A tyrosine on a strand near the target's C-terminus lay in the middle of the binding site, between the N-terminal strand and a polar loop. The target was a phage baseplate plug family protein from Fibrobacter, possibly a single domain of it, and the binder was a 63-residue helical miniprotein.

Target sequence: MKSYVVPMSVEGSAYFTQTVNLSGQAFSFRFLWNERDQHFYMDVETTDGKKNSVKLVPNNALLGKSSVTDLGDFYLLSQDSSADPEKIEYSQYGSVWNLYWIPFDQEE

Starting binder: NEYPEISDAEFLRIYEFMRRRFGPAFDAEYAKAPKSSKAKDNVEYFRRAIVRLIARFFGIRRQ

Predicted structure:
């Protein structure tokens, strides 16, 4: 199964929705900026379940132990080795820190 | 699916970030990754190793 970048480029919006097929499963997303704690949050739904208010923090398995999917997880990662995961900012989502879908390894 | 696939170069840069930021802990998880007998070339082995490593490393650090 392939790994993908989940686009977060939202011009003039602190809120957006998407629907996509990942690894043969349909996903529905809602992304929302939280002014109080200065992070994006994600609501995720599949036919198997949903998880709301997932805080998008760097270097973390974002769904974790959930009923949403058993095919993979989402990760907020950076290609910029100078990026500070403790100081993520609004403008860095979808640029410095990118949201990735990474399926679990299917090897025996 | 319309989303861009993560390229080999992108995986390598993410891997380099992890090595720089997490050091020996990250390298130790890489050494634990099971090796596939099905891969036909070094590039596919490397991709799969990175995928396993990301999943294992951040799964362990998730509290």
């Amino acid at each position: 199964m392939k790994s993908y970048v989940v686009p977060m480029s939202v011009e003039g919006s602190a809120y957006f929705t998407q629907t996509v097929n990942l690894s043969g499963q349909a996903f529905s997303f809602r992304f929302l900026w939280n002014e109080r704690d200065q992070h994006f949050y994600m609501d995720v739904e599949t036919t198997d379940g949903k998880k709301n208010s997932v805080k998008l923090v760097p270097n973390n398995a974002l769904l974790g132990k959930s009923s949403v999917t058993d095919l993979g997880d989402f990760y907020l990662l950076s290609q910029d080795s100078s990026a500070d995961p403790e100081k993520i900012e609004y403008s860095q989502y979808g640029s410095v820190w990118n949201l990735y879908w990474i399926p679990f390894d299917q090897e025996e | 699916n319309e989303y861009p696939e993560i390229s080999d170069a992108e995986f390598l840069r993410i891997y380099e970030f992890m090595r720089r930021r997490f050091g020996p802990a990250f390298d130790a998880e890489y050494a634990k990754a099971p090796k596939s007998s099905k891969a036909k070339d070094n590039v596919e082995y490397f991709r799969r190793a990175i995928v396993r490593l990301i999943a294992r490393f951040f799964g362990i650090r998730r509290q």

All structures and effects on binding here are a prediction model's presumably reasonable guesses, and none was measured. Each variant was compared with the parent sequence, meaning the best binder up to that point. All replacements were in the binder.

## Variant 1

Y3V, F11K, F17D and R62M together were strongly disfavored by the calculation. No reliable complex emerged. Binder Y3 had lain along target Y4 through P7, F11 against target S3, and F17 against target W97 and its neighboring loop. Shrinking one aromatic and charging the others plausibly removed too much nonpolar surface.

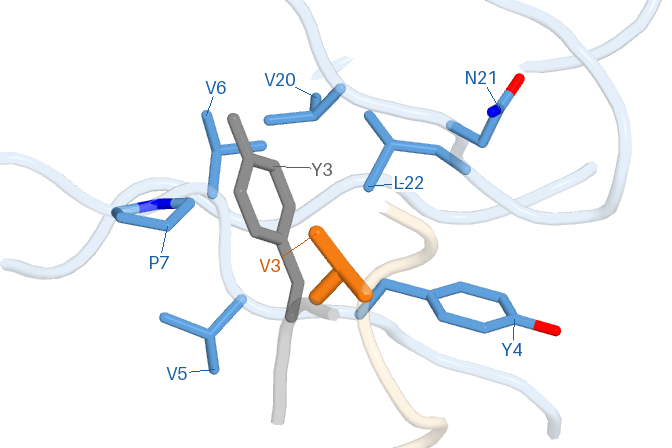
Y3V near target Y4, P7 and V20, with the old side chain gray, the new one orange and target residues blue. The close-ups each come from a single predicted structure, whose polar contacts are dashed; the text counts only contacts that most of the models share.

## Variant 2

The calculation strongly disfavored F11E with F58Y. The binder could not be placed with confidence. Its F58 had rested on target N59 and Y75, where an added hydroxyl might have lacked a partner, but the charge at position 11 could equally have been responsible.

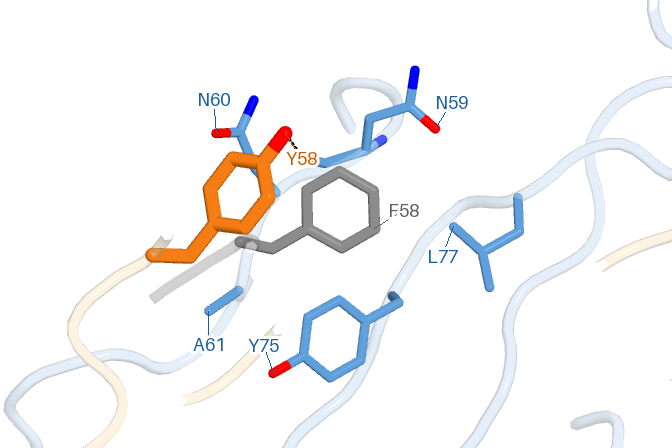
F58Y near target N59, Y75 and L77.

## Variant 3

E5N, I14F, R52A and F58M were heavily disfavored as a set. The binding mode became uncertain. The replacements removed the charges behind salt bridges from binder E5 to target K2 and binder R52 to target D105, and reshaped hydrophobic side chains facing target L77, Y100 and Y75.

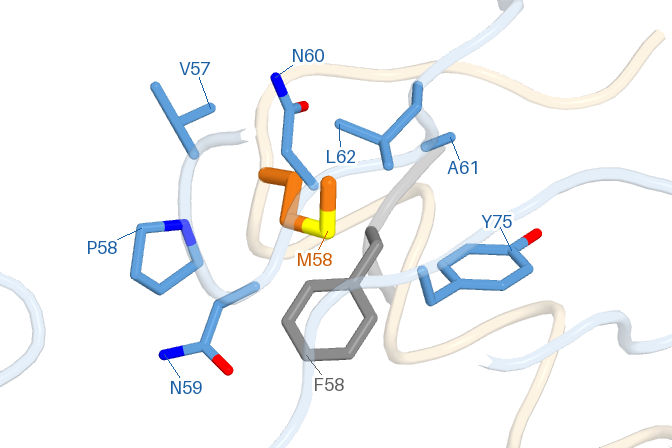
F58M laid onto the parent's pose, near target N59, A61 and Y75.

## Variant 4

Combining N1K, E10Y, F17M and S36A was also strongly disfavored, and left no dependable pose. Binder E10 had hydrogen-bonded to target Q79 and Y100, an arrangement that a bulky tyrosine might not reproduce.

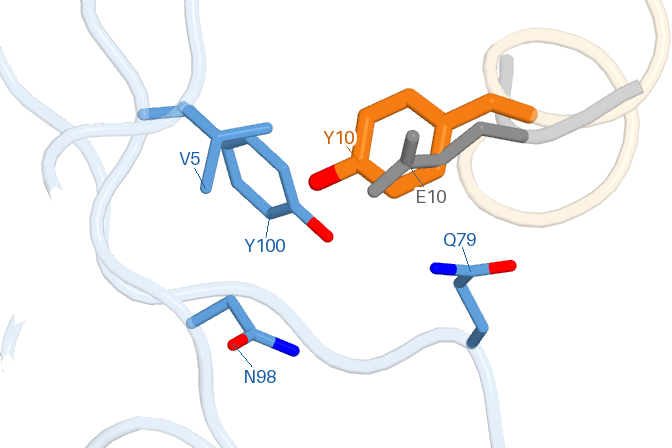
E10Y laid onto the parent's pose, near target Q79 and Y100.

## Variant 5

E2P with I60R was strongly favored by the calculation and became the parent sequence. Binder P2 only grazed target V20, and R60 found no consistent partner, although binder N1 gained a hydrogen bond to the backbone of target N21. These contacts hardly explained so large a gain. Proline may have stiffened the N-terminal segment, or arginine may have suited an exposed position.

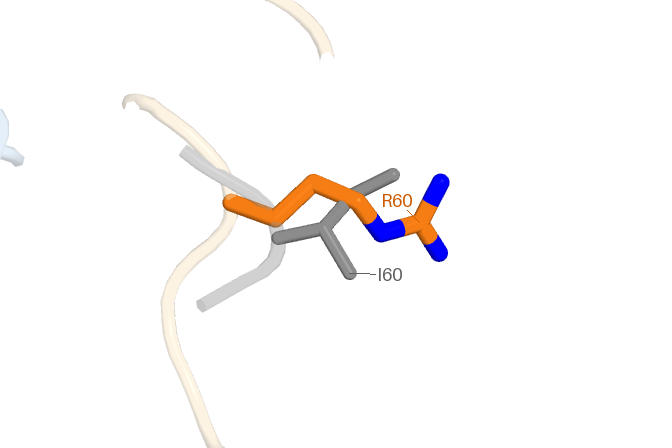
I60R, with no target residue close enough to draw.

## Variant 6

The calculation came out heavily against Y3S, I14V, K38M and V51W. Binder S3 kept little of the tyrosine's packing, V14 lost target L77, and W51 spread from target I102 to S3 and Y100. The backbone hydrogen bond between binder I6 and target S3 disappeared, perhaps because the tryptophan crowded that strand pairing.

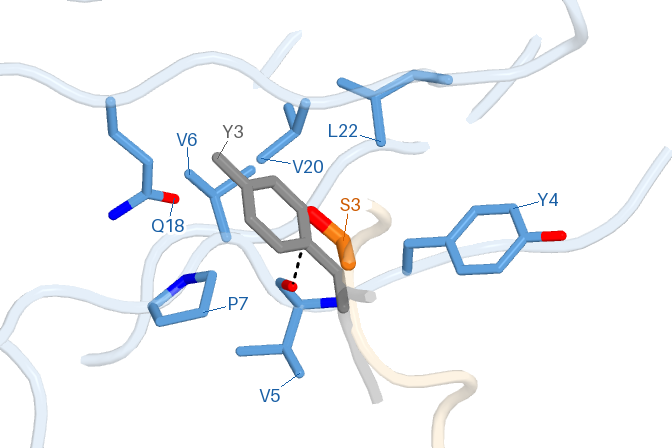
Y3S near target Y4, V5 and Q18.

## Variant 7

Y3H, E10D, F11M and F17E were strongly disfavored, with no trustworthy complex to inspect. The shorter aspartate may have fallen short of target Y100, and glutamate at binder position 17 would have brought a like charge near target D80.

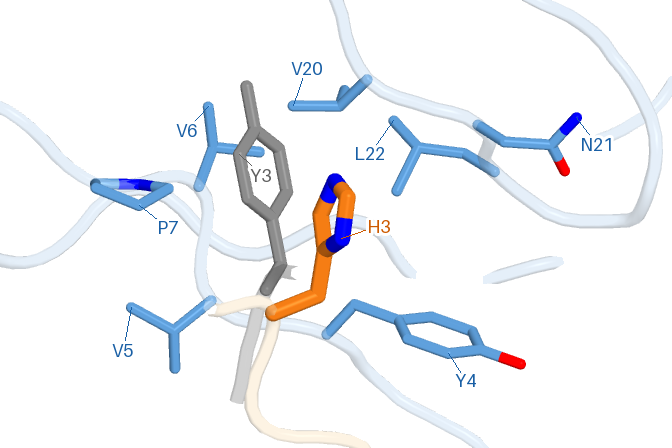
Y3H near target Y4, P7 and V20.

## Variant 8

I6L, F11H, R20A and V51I proved strongly disfavored. Binder L6 retained its backbone bond to target S3, and I51 added target P103. However, A20 gave up the arginine's hydrogen bond to target S81, and binder I14 lost target Y100. Binder F11 had only brushed the target, so histidine there might instead have disturbed the binder's own packing.

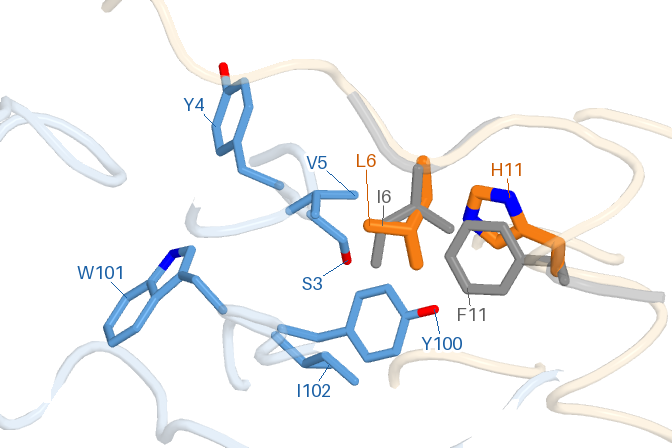
I6L and F11H near target S3, Y4 and Y100.

## Variant 9

The calculation strongly disfavored E5Q, E10N, K38E and F58V, and could not settle on a pose. Valine would have covered less of target Y75 and L77 than binder F58 did, and asparagine may have lost the bond from binder E10 to target Y100.

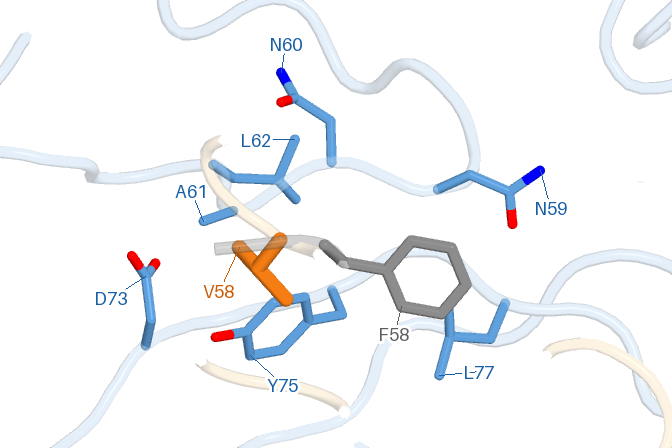
F58V laid onto the parent's pose, near target N59, Y75 and L77.

## Variant 10

P4Q with F17M was favored, and both were carried forward. Binder Q4 preserved the backbone hydrogen bond to target V5. M17 lay against target Q79 and S81, where phenylalanine had met N59 and S81, and binder R21 gained a bond to the backbone of target A83. Flexible methionine may have fitted this loop better, though it was not tested alone. Its presence in variant 4 showed how companion replacements can change an outcome.

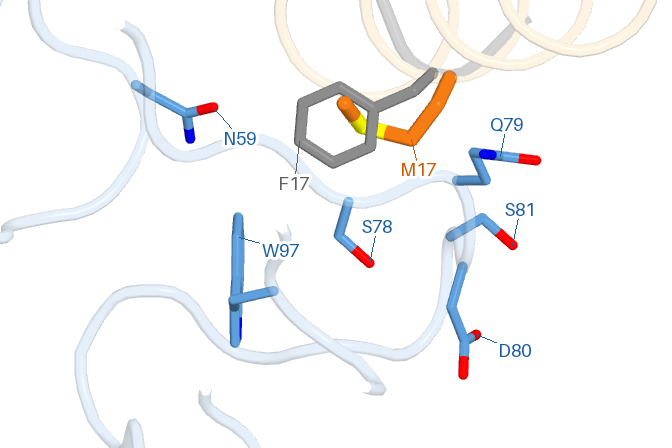
F17M near target N59, Q79 and S81.

## Variant 11

E5I with R13W was strongly disfavored by the calculation. Binder I5 still touched target K2 and Y4 but could not complement the lysine's charge. W13 exchanged a hydrogen bond to target Q79 for broad packing across L77 to Q79 and Y100. The binder shifted and its E10 also lost a bond to target Q79, suggesting that the large ring displaced useful interactions.

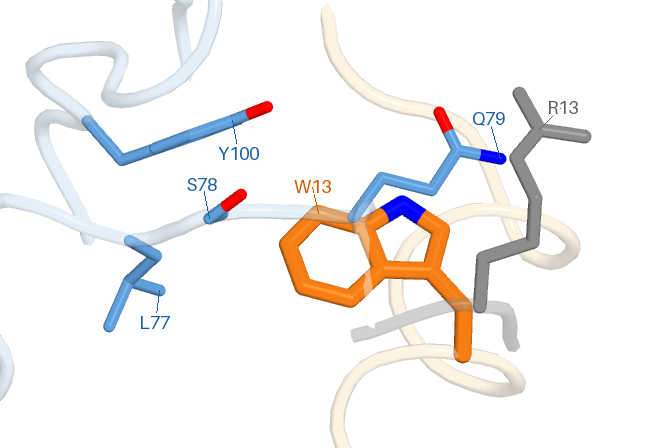
R13W near target L77, Q79 and Y100.

## Variant 12

The calculation was essentially indifferent to I14L with R20A, so the parent sequence stayed. Binder L14 reached target L77 and Q79 as well as Y100, while position 20 only skimmed target S81 with either side chain. Losses elsewhere, at target P85 and N59, may have offset the added packing.

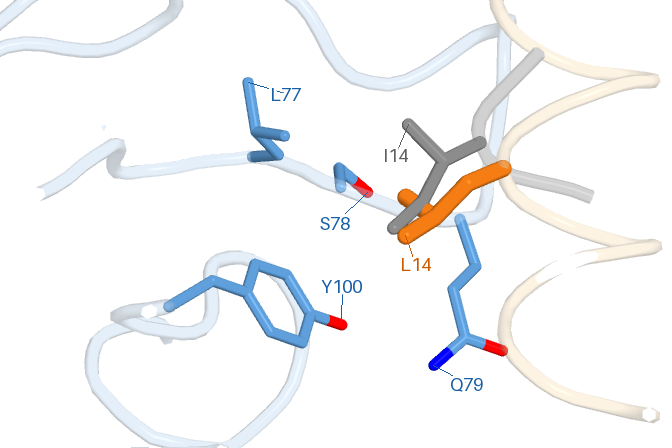
I14L near target L77, Q79 and Y100.

## Variant 13

Y3A, R13G, I14L and A55R were favored together and gave the next parent sequence. Binder A3 kept only target Y4 and V20, and G13 gave up the hydrogen bond to target Q79, so neither original side chain was indispensable. L14 again spanned target L77, Q79 and Y100. Binder R55 added packing on target I102 and a bond to the backbone of F104, a plausible but unisolated source of the gain, since arginine offers both a long aliphatic stem and hydrogen-bond donors.

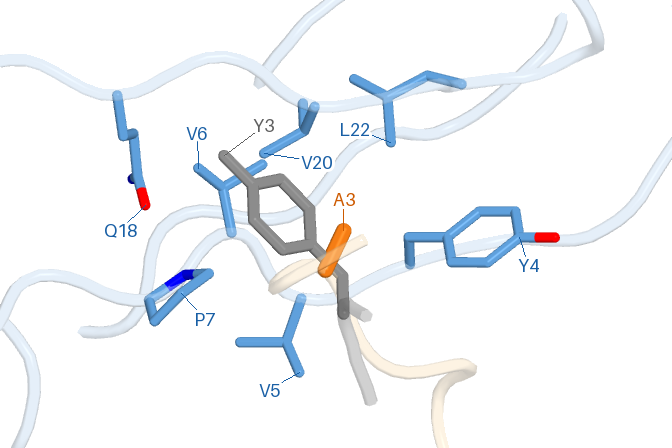
Y3A near target Y4, Q18 and V20.

## Variant 14

S36E with Y45R was neither favored nor disfavored, and was not kept. Neither binder position had a persistent target contact before or after, consistent with the neutral result.

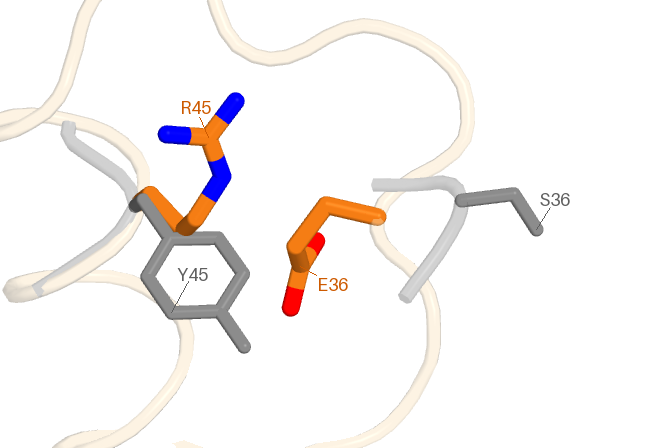
S36E and Y45R, with the old binder laid onto the new pose and no target residue close enough to draw.

## Variant 15

M17W, R20Q, R48Y and V51P were heavily disfavored. Binder W17 gained packing and a backbone partner at target D80, and Q20 hydrogen-bonded to target S81. Yet binder E10 lost its packing on target Y100, and R55 its packing on target I102. Proline at position 51 may have distorted the third helix, outweighing the new contacts.

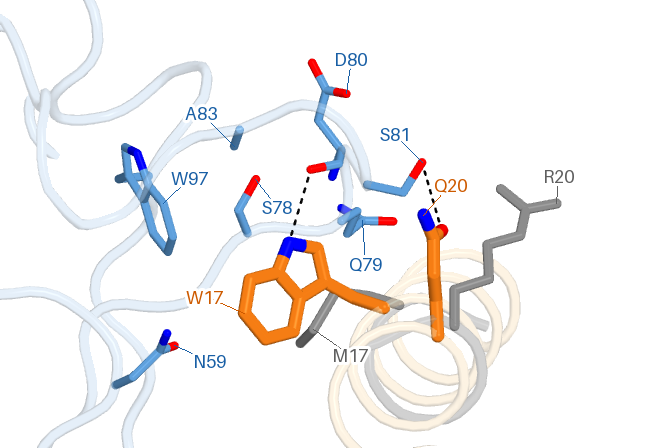
M17W and R20Q near target D80, S81 and W97.

## Variant 16

R21K with A25E left the calculation about where it was, and the parent sequence stood. Binder K21 kept a glancing contact with target N59 and lost one with P85, while position 25 had no steady partner. Both positions appeared peripheral.

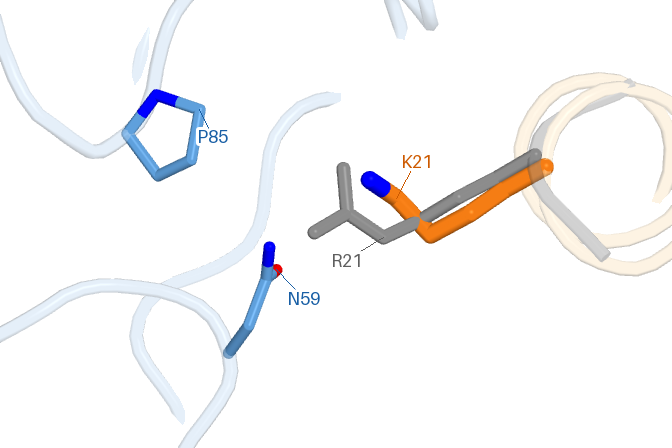
R21K near target N59 and P85.

## Variant 17

The calculation strongly disfavored G13N with I54Y. Binder N13 made new hydrogen bonds to target Q79. Binder I54, however, had bridged target Y75, L77 and I102, and tyrosine kept only I102. The backbone bond from binder F58 to target A61 also went, suggesting that the larger ring unseated the third helix.

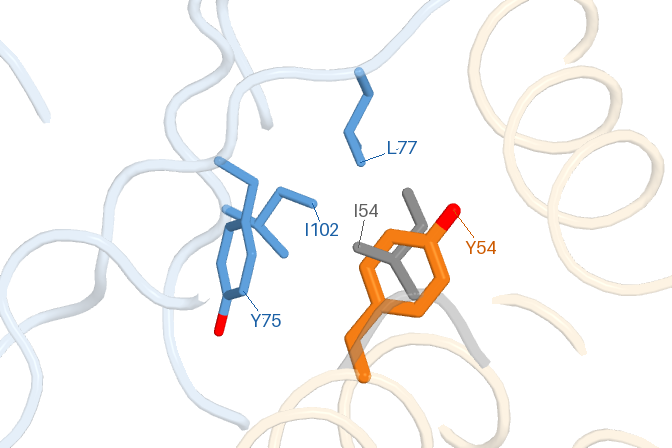
I54Y near target Y75, L77 and I102.

## Variant 18

F58M with R60W was disfavored by the calculation and was dropped. Binder M58 kept the same partners, target N59, A61, Y75 and L77, and W60 still touched target G64. The contacts therefore did not explain the decline, though methionine may have packed less snugly than a ring.

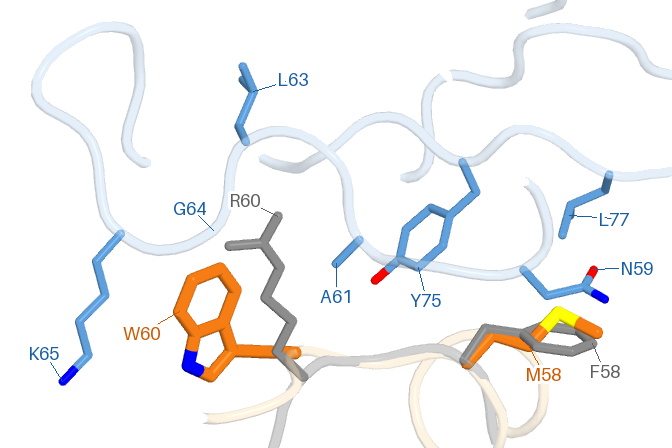
F58M and R60W near target N59, G64, Y75 and L77.

## The resulting binder and its site

The best design was variant 13, which carried E2P, Y3A, P4Q, R13G, I14L, F17M, A55R and I60R. The calculation strongly favored it over the starting binder and predicted its interface with confidence.

Final binder: NPAQEISDAEFLGLYEMMRRRFGPAFDAEYAKAPKSSKAKDNVEYFRRAIVRLIRRFFGRRRQ

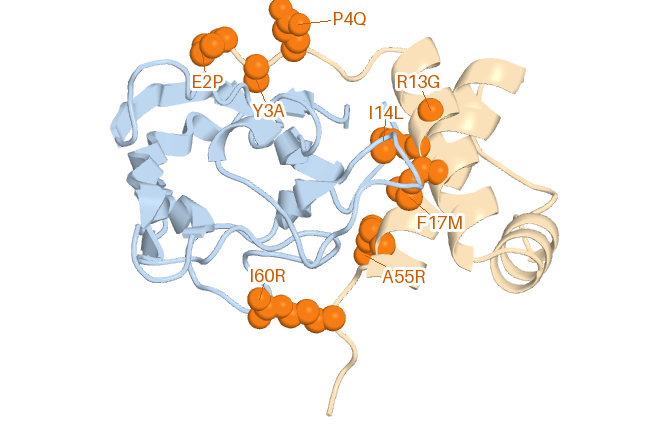
The final complex, with the target pale blue, the binder pale orange and side chains that differ from the start as orange spheres.

The predictions favored an extended N-terminal segment, with binder positions 4 and 6 pairing through their backbones with target V5 and S3, and glutamate at position 5 facing target K2. Proline at binder position 2 and arginine at 60 were favored as a pair, and alanine sufficed at 3.

Around target Y100, they favored glutamate at binder position 10 as a hydrogen-bond partner, isoleucine or leucine at 14, and methionine at 17 against the target Q79 to S81 loop. The hydrophobic patch of target Y75, L77 and I102 was best met by binder I54 and F58, with R55 reaching the backbone of target F104.

Every variant that replaced binder E5, E10, F11, V51, I54 or F58 was disfavored, though always with other replacements present. The predictions likewise argued against acidic residues at binder position 17, proline within the third helix, and large rings at 13, 51 or 54. New contacts were seldom a gain when they came at the expense of the strand pairing or the central packing.